# Fitting a helical minibinder to a finger millet BTB protein

A phenylalanine near the C-terminal end of the target sat between two helices of the starting binder, its ring touched by both. The target was a BTB domain-containing protein from Eleusine coracana subsp. coracana, and the binder was 65 residues long. All structures and binding outcomes here were computed, with no affinity measurement behind them.

Target sequence: MIASRSGVTSSSSEPPAWPISQSLLLLPPPPDWPQHFRALVQDGQGADVRFLVETKTFAAHRCVLAAWSLVFSAELYGTMKEGVANTGVVEIDDMRADVFGSLLHFIYTDSLQETAIEGQCDEAANSMAQHLLVAADRYGMERLKLICEDKLCHHISLSTVGTTLVLAEQHHCKRLKLACFEFIKTQKKLDVVVATDGFQHLAKSCPFVLFELIAKFGEDN

Starting binder: MEKELSIEEKIYILLRLLERIYKEKKGDPPFRYSKAFKEYLKQFKEARRKLREMLKREEKKERRR

Modelled complex:
Amino acid sequence: MIASRSGVTSSSSEPPAWPISQSLLLLPPPPDWPQHFRALVQDGQGADVRFLVETKTFAAHRCVLAAWSLVFSAELYGTMKEGVANTGVVEIDDMRADVFGSLLHFIYTDSLQETAIEGQCDEAANSMAQHLLVAADRYGMERLKLICEDKLCHHISLSTVGTTLVLAEQHHCKRLKLACFEFIKTQKKLDVVVATDGFQHLAKSCPFVLFELIAKFGEDN
Amino acid sequence: MEKELSIEEKIYILLRLLERIYKEKKGDPPFRYSKAFKEYLKQFKEARRKLREMLKREEKKERRR
């Protein structure tokens, strides 16, 4: 049996001295594929589909969308009538343009667009995360859905817990639902939470969720 | 040092909200005969029974201290 010991070089006592002026092989920069794909979607180079969302159009690439979303794959390749002509326009009727733009950005870059959270109120940031979670669920984008769920978990508040819990029930977000339950169970001023419009809506639209919450109180010893 | 609501008090607050919603929906004939209404009433009665049991246990604990 012959064993190769490539690790027995002098690297443990002194690393090899690489002449800086001689080596153009500096450590490679971090991966930059997201900036190239961001440019691709922003410039629309080679785009073969356009989406009309509210009053804005978005150029995109069918193969990229289909690779990340089985729903997009079925919608873009599953019907010849809607897939006629490479210049066809697909209308998206029930989504804000800024939400769809963020969805596309995530598909191409695997990251969310930077937002100026310091310049936004919690309600605006929370609303965007909720809408994006719904969009992610619609297109079967589980990783994005989980990212949005995590963001919502970190922003549960007196004013948001009611609407967040409705969303969690409707979209089967188990972790977010349990986080909302824990927030409610630990509230010192539960009467204030109950009085909010969001919580009143929760009680009217999803009353069985509140019965689940009450049952959980009895289980906590 | 804020006084924290007991679990029983929190359940009571939630039940009062659900009771108000129930009374509003009870006056709606299609909802009154629905499967959802029957389940709602069942769940409401069970939650109220649970609260009564919890209050009795807390009263016994306080008297024995």
């Amino acid at each position: 049996m012959i064993a190769s010991r490539s690790g027995v070089t002098s690297s443990s006592s002194e690393p090899p001295a690489w002449p800086i002026s001689q080596s153009l092989l500096l450590l490679p920069p971090p991966p930059d594929w997201p900036q190239h794909f961001r440019a691709l979607v922003q410039d629309g180079q080679g785009a073969d589909v356009r989406f009309l969302v509210e009053t804005k159009t978005f150029a995109a690439h069918r193969c990229v969308l289909a690779a990340w979303s089985l729903v997009f794959s079925a919608e873009l390749y599953g019907t010849m009538k809607e897939g006629v002509a490479n210049t066809g326009v697909v209308e998206i009727d029930d989504m804000r343009a800024d939400v769809f733009g963020s969805l596309l950005h995530f598909i191409y870059t695997d990251s969310l667009q930077e937002t100026a959270i310091e310049g936004q109120c919690d309600e605006a940031a929370n609303s965007m995360a909720q809408h994006l979670l719904v969009a992610a669920d619609r297109y079967g984008m589980e990783r994005l859905k989980l990212i949005c769920e995590d963001k919502l978990c970190h922003h549960i508040s007196l004013s948001t817990v009611g609407t967040t819990l409705v969303l969690a029930e409707q979209h089967h977000c188990k972790r977010l639902k349990l986080a909302c339950f824990e927030f409610i169970k630990t509230q010192k001023k539960l009467d204030v939470v109950v009085a909010t419009d969001g919580f009143q809506h929760l009680a009217k639209s999803c009353p069985f969720v509140l019965f689940e919450l009450i049952a959980k109180f009895g289980e906590d010893n | 040092m804020e006084k924290e609501l007991s679990i029983e008090e929190k359940i009571y607050i939630l039940l009062r909200l659900l009771e108000r919603i129930y009374k509003e929906k009870k006056g709606d004939p299609p909802f009154r005969y629905s499967k959802a209404f029957k389940e709602y009433l069942k769940q409401f009665k069970e939650a109220r029974r649970k609260l009564r049991e919890m209050l009795k246990r807390e009263e016994k604990k306080e008297r024995r201290r």

That phenylalanine was F211. Binder helix 1 lay along a hydrophobic stretch that included L190, V194, L210, F211, I214 and F217, while helix 3 covered P207, F208 and F211. Below, residues numbered up to 65 are the binder's, and higher numbers are the target's. Each mutant was made from, and compared with, the best design so far, called the working design.

## The F211 patch and the exposed backbone

L18->F/F44->Y was predicted to weaken binding. L18 had reached P207, L210 and F211, whereas F18 kept only F211. Y44 met that ring as F44 had, but Y40 lost touch with it. The larger side chains may have crowded the patch.

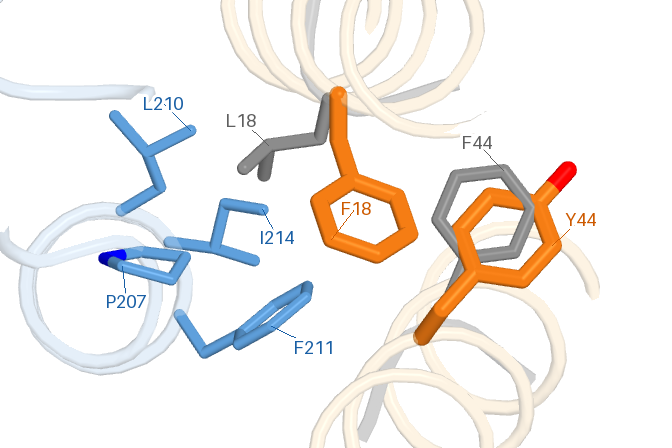
L18->F/F44->Y near P207, L210, F211 and I214, with old side chains gray, new ones orange and target residues blue. Only one of the repeated predictions is pictured each time, with dashes for its possible hydrogen bonds; the text goes by what most predictions agree on, which may be fewer bonds.

For K10->V/K50->Q, predicted affinity was much lower. K10 had hydrogen-bonded to the backbone of K185 and Q187 while lying against L190 and F217. Valine kept the nonpolar contacts but had no side-chain donor. Q50 also gave up a backbone hydrogen bond, to A215, so either loss could have mattered.

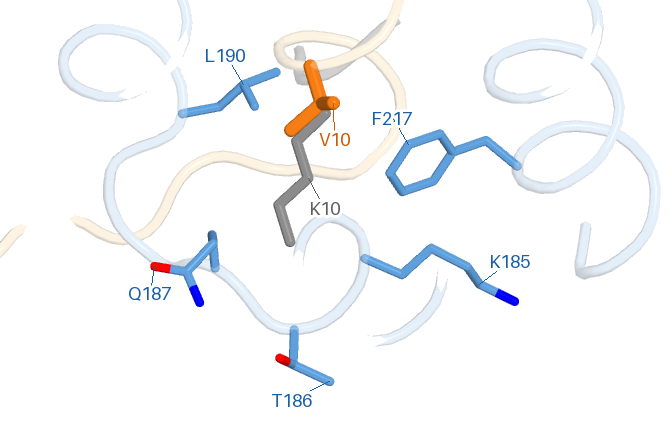
K10->V beside K185, Q187, L190 and F217.

The calculation strongly disfavored K25->E/A47->V and gave no reliable bound structure. K25 had donated a hydrogen bond to the K204 backbone, which glutamate could not be expected to do. Valine added branched bulk where A47 had rested on I214.

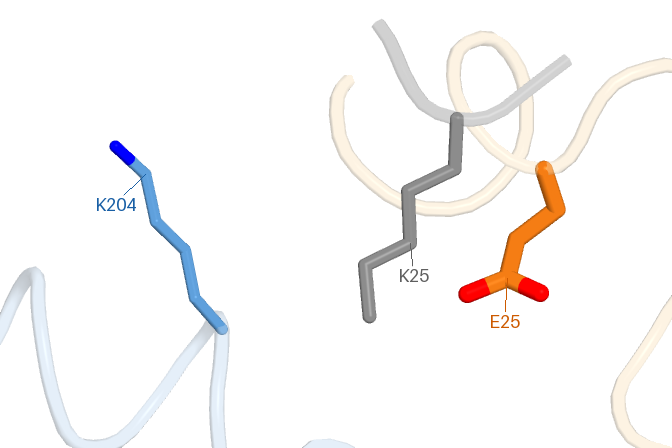
K25->E beside K204.

I7->L/F44->E was predicted to be highly deleterious, and the binder could not be placed with confidence. I7 had leaned on F217, and F44 on F211. A carboxylate against an aromatic face seemed a likelier cause than the exchange of leucine for its isomer, though neither was tested alone.

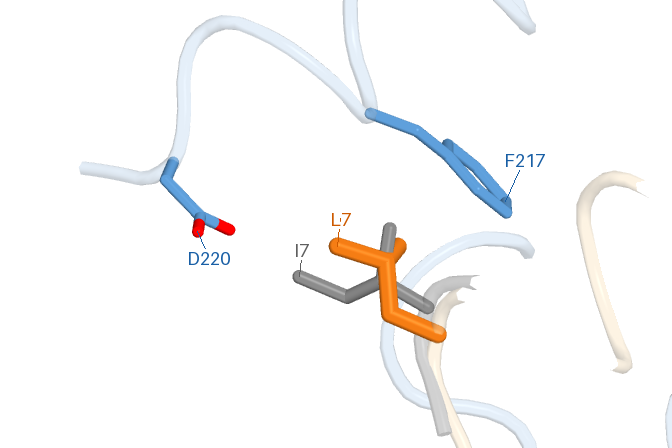
I7->L near F217 and D220.

## The loop around K188 and the flanks of helix 1

With L5->F/K10->Y, predicted binding was greatly reduced and the binding mode was uncertain. Both original residues had touched L190. Tyrosine lacked the charge and flexibility of K10, which probably helped it reach the backbone of the target loop.

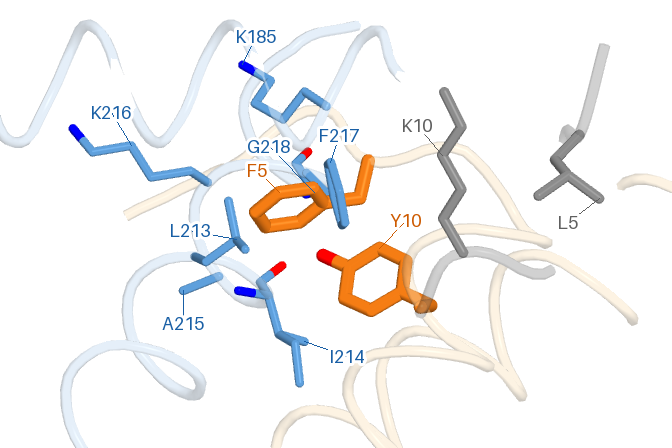
L5->F/K10->Y overlaid on the earlier design's pose, with K185, I214 and F217 among the target residues drawn.

L5->W/I21->Y was predicted to weaken binding considerably. W5 extended the L190 contact to K189 and D191 and formed a main-chain hydrogen bond with K188. Y21 kept the contacts of I21 with A203 and K204, adding a hydrogen bond to the K204 backbone. However, the binder shifted: E39 and Y40 left F208, and Y40 left P207. The local gains apparently came at the expense of helix 3.

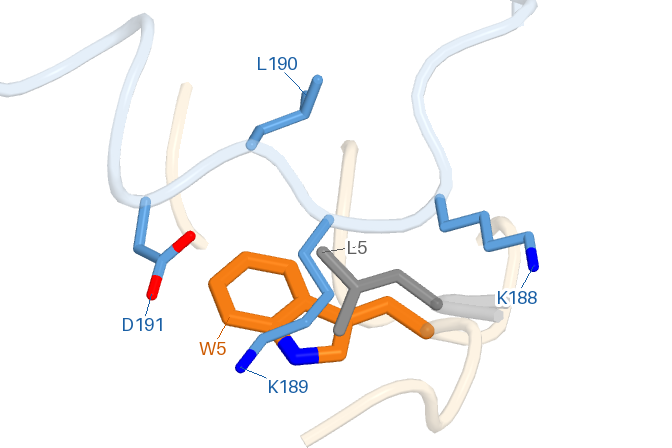
L5->W beside K188, K189, L190 and D191.

Predicted affinity was far lower for I11->K/I21->M, which yielded no dependable complex. I11 had covered I214 and F217, where a lysine charge would probably be poorly solvated. Methionine also replaced the compact branch that had met A203 and K204.

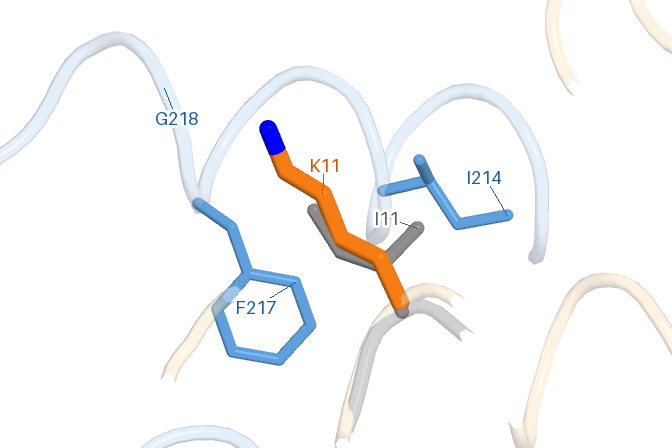
I11->K near I214, F217 and G218.

## The V194 patch and the face of helix 3

L17->I/Y40->I was strongly disfavored by the calculation, with no trustworthy placement. L17 had contacted V194, F199 and A203, and the ring of Y40 had spanned P207, F208 and F211. Isoleucine moved the branch point at 17 and offered a much smaller surface at 40.

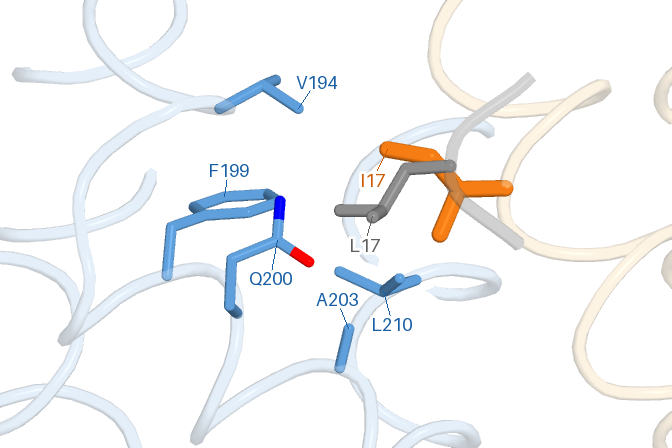
L17->I near V194, F199, A203 and L210.

L17->I/F44->L was predicted to strengthen binding, and it became the working design. Of the former partners of L17, I17 kept only V194. L44 still met F211, and I21 lost K204. These contacts did not explain the gain, and neither replacement could be credited alone. Since I17 was tolerated here, Y40->I was the likelier problem in the previous mutant.

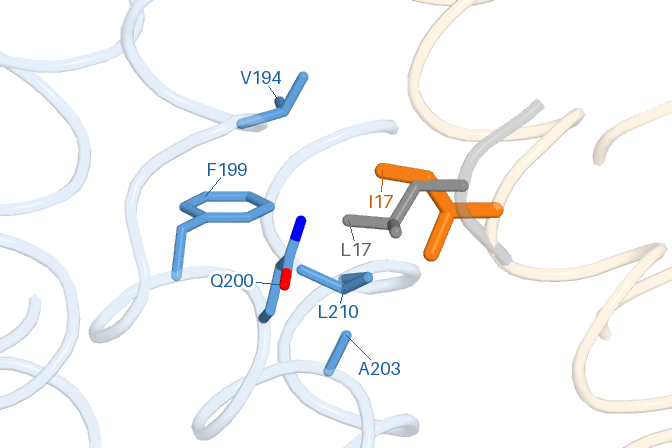
L17->I with V194, F199, Q200, A203 and L210.

Predicted binding was sharply reduced by I11->Y/Y40->L, and the bound arrangement was left in doubt. Position 40 again lost its broad ring over P207, F208 and F211. Tyrosine at 11 may also have been too large for the space beside I214 and F217.

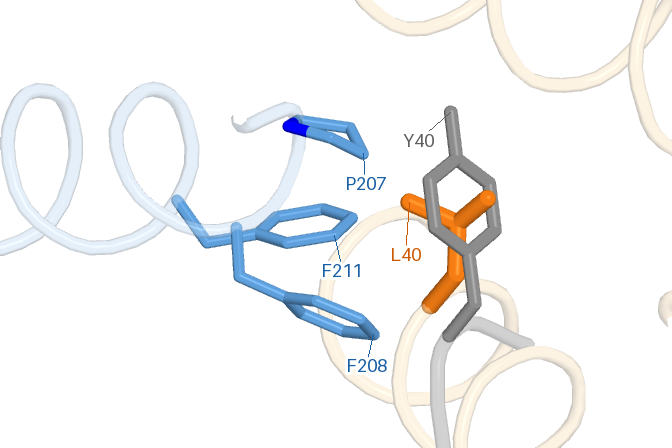
Y40->L facing P207, F208 and F211.

## The central groove and its margins

E2->Q/L18->V was predicted to be deleterious. In the working design, E2 formed a salt bridge with K189, which glutamine reduced to a hydrogen bond. The shorter V18 held L210 and F211 but missed P207, and I11 lost I214. Poorer charge pairing and looser packing were both plausible causes.

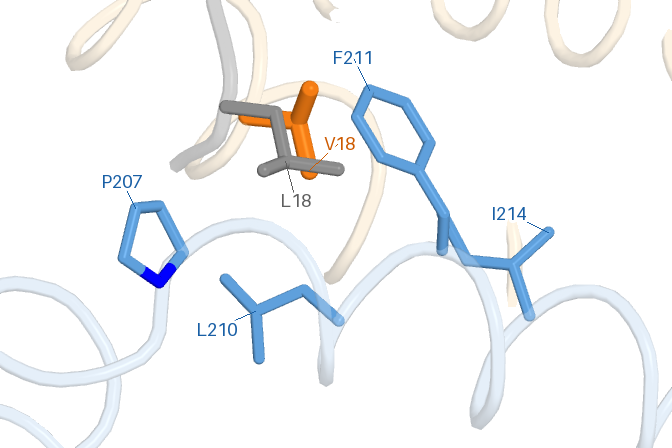
L18->V near P207, L210, F211 and I214.

Predicted affinity was much lower with L18->M/K50->W. M18 kept L210 and F211 but traded P207 for I214. W50 settled against I214, A215 and G218, which K50 only grazed in the working design, while L5 lost L190. As with F18 and V18, losing P207 accompanied a poorer prediction, suggesting that leucine's shape suited this spot.

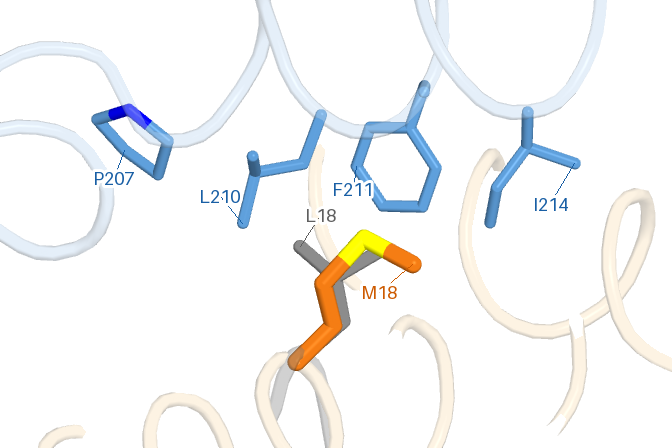
L18->M near P207, L210, F211 and I214.

I13->M/L18->F was predicted to weaken binding severely, leaving no credible model of the complex. I13 had rested on L190 and V194, and methionine was a more flexible substitute. F18 had appeared in a disfavored mutant before, though M13 could have contributed here.

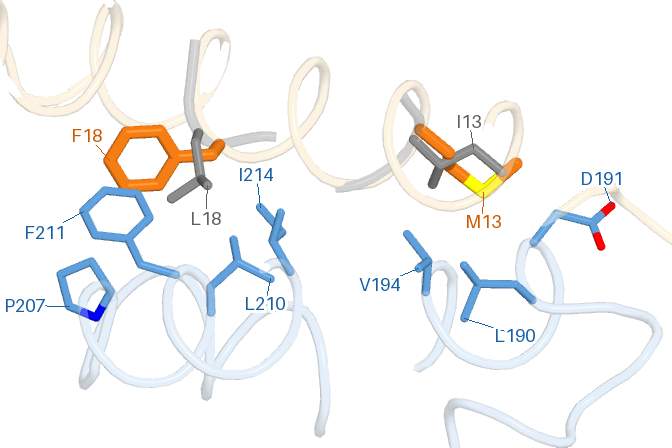
I13->M/L18->F with L190, V194, P207, L210, F211 and I214.

The calculation weighed heavily against I17->R/E39->Q and did not settle on a binding mode. Arginine put a long, charged side chain where I17 had met V194, probably a poor match for that nonpolar surface. Glutamine removed the charge of E39, which had lain against F208.

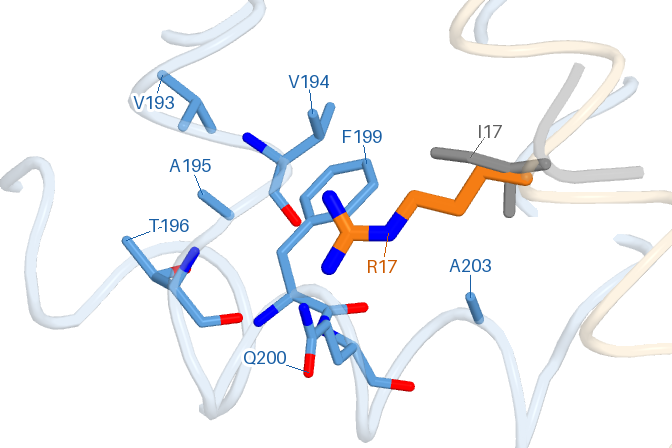
I17->R overlaid on the earlier design's pose, near V194, F199, Q200 and A203.

For I11->M/L15->R, predicted binding was greatly reduced, and the binder's position was unresolved. I11 and L15 had both covered I214, with I11 also reaching F217. Methionine stayed hydrophobic, but arginine brought a charge to this patch and may have disrupted it.

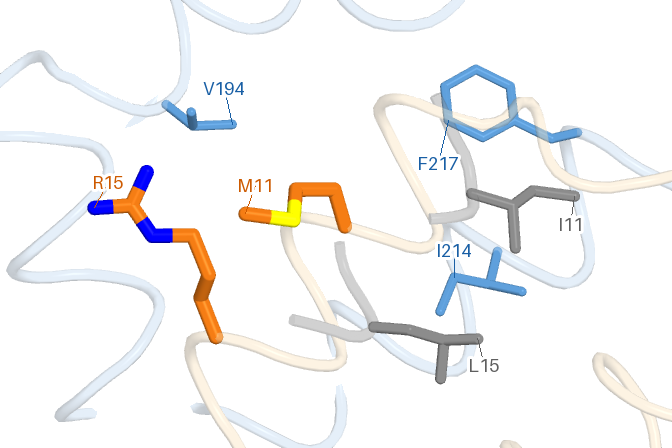
I11->M/L15->R overlaid on the earlier design's pose, with V194, I214 and F217.

## The binder's N-terminal end and F217

E2->Y/I11->G was predicted to be very deleterious, and no convincing complex emerged. Tyrosine could not preserve the salt bridge to K189. Glycine removed the side chain that had covered I214 and F217, and may also have destabilized helix 1.

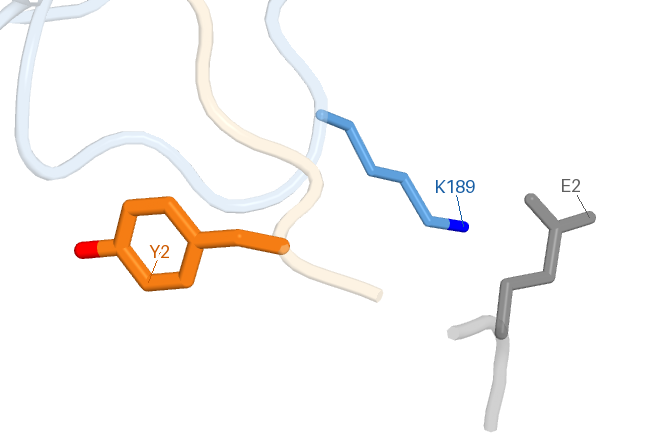
E2->Y overlaid on the earlier design's pose, beside K189.

With L5->N/K10->R, predicted affinity was higher, and both replacements entered the working design. N5 kept the main-chain hydrogen bond to K188 and the K189 contact that L5 had by then, but exchanged packing against L190 for a hydrogen bond to its backbone. R10 still lay against L190 and F217, and bonded to the backbone of Q187 and K188 instead of K185 and Q187. I17 gained L210, while E2 lost its salt bridge. Together, the new polar groups may have matched the loop's exposed backbone better.

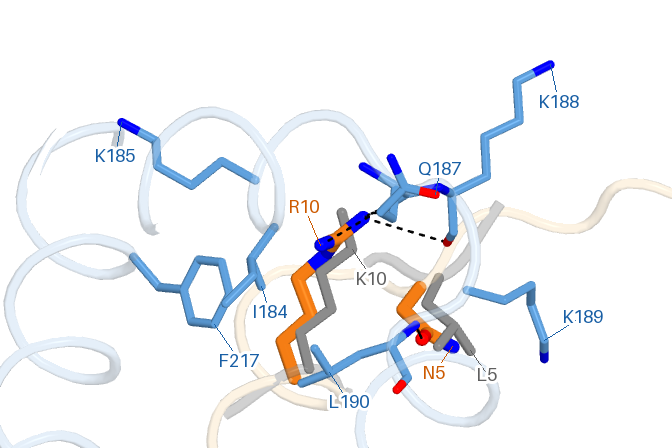
L5->N/K10->R with K185, Q187, K188, K189, L190 and F217.

I7->D/A36->E was predicted to be roughly neutral and was not kept. I7 had touched F217 and N221. D7 retained F217 and met G218, hydrogen-bonding to its backbone. E36 reached F208, which alanine had only brushed. A47 gained I214 and K50 bonded to the F217 backbone, but R10 lost its bond to K188. Gains and losses may have cancelled.

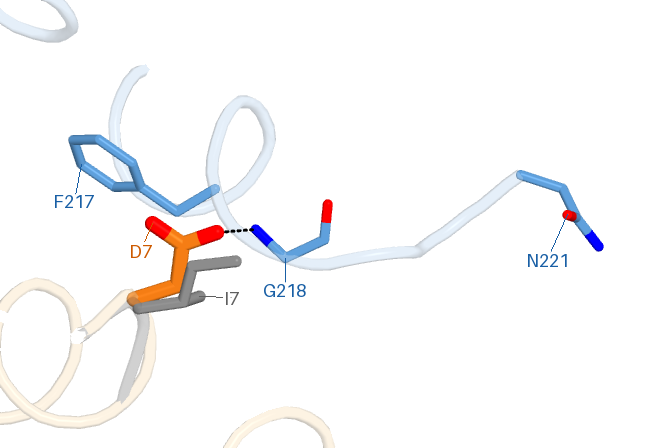
I7->D near F217, G218 and N221.

## The whole interface

The best design carried L5->N/K10->R/L17->I/F44->L. Its predicted binding was much improved over the start, and its interface was modelled with confidence.

Final binder: MEKENSIEERIYILLRILERIYKEKKGDPPFRYSKAFKEYLKQLKEARRKLREMLKREEKKERRR

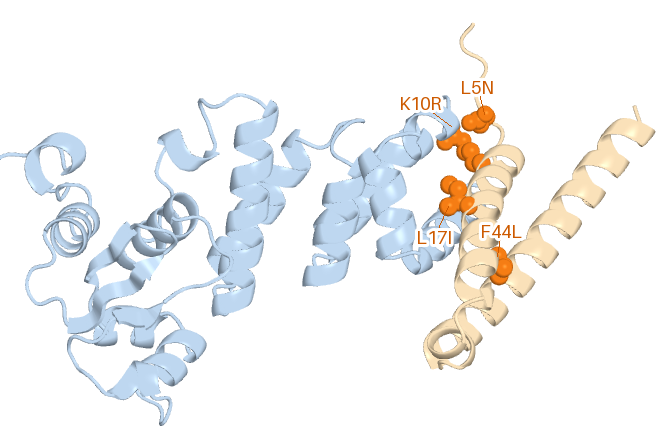
The final complex, with the target pale blue, the binder pale orange and side chains that differ from the start as orange spheres.

Because replacements came in pairs, preferences at single positions remained inferences. The predictions favored an aliphatic face on helix 1: I11 and L15 on I214, I13 and I17 on V194, and L18 across P207, L210 and F211. L14, never varied, lay at its center, reaching from L190 to F217. On helix 3, they favored the broad ring of Y40 over P207, F208 and F211, with L44 beside F211. At the target's Q187 to L190 loop, they favored side chains that hydrogen-bond to backbone, namely N5 and a long, basic residue at 10, with arginine in the best design.

The predictions disfavored mutants that put charge on the hydrophobic face at 11, 15, 17 or 44, removed the ring at 40, or replaced I11 or L18 even with another nonpolar residue. Added aromatic bulk appeared only in disfavored mutants, even when it made new contacts. Acidic side chains were tolerated at the rim, at 7 and 36, without a predicted gain.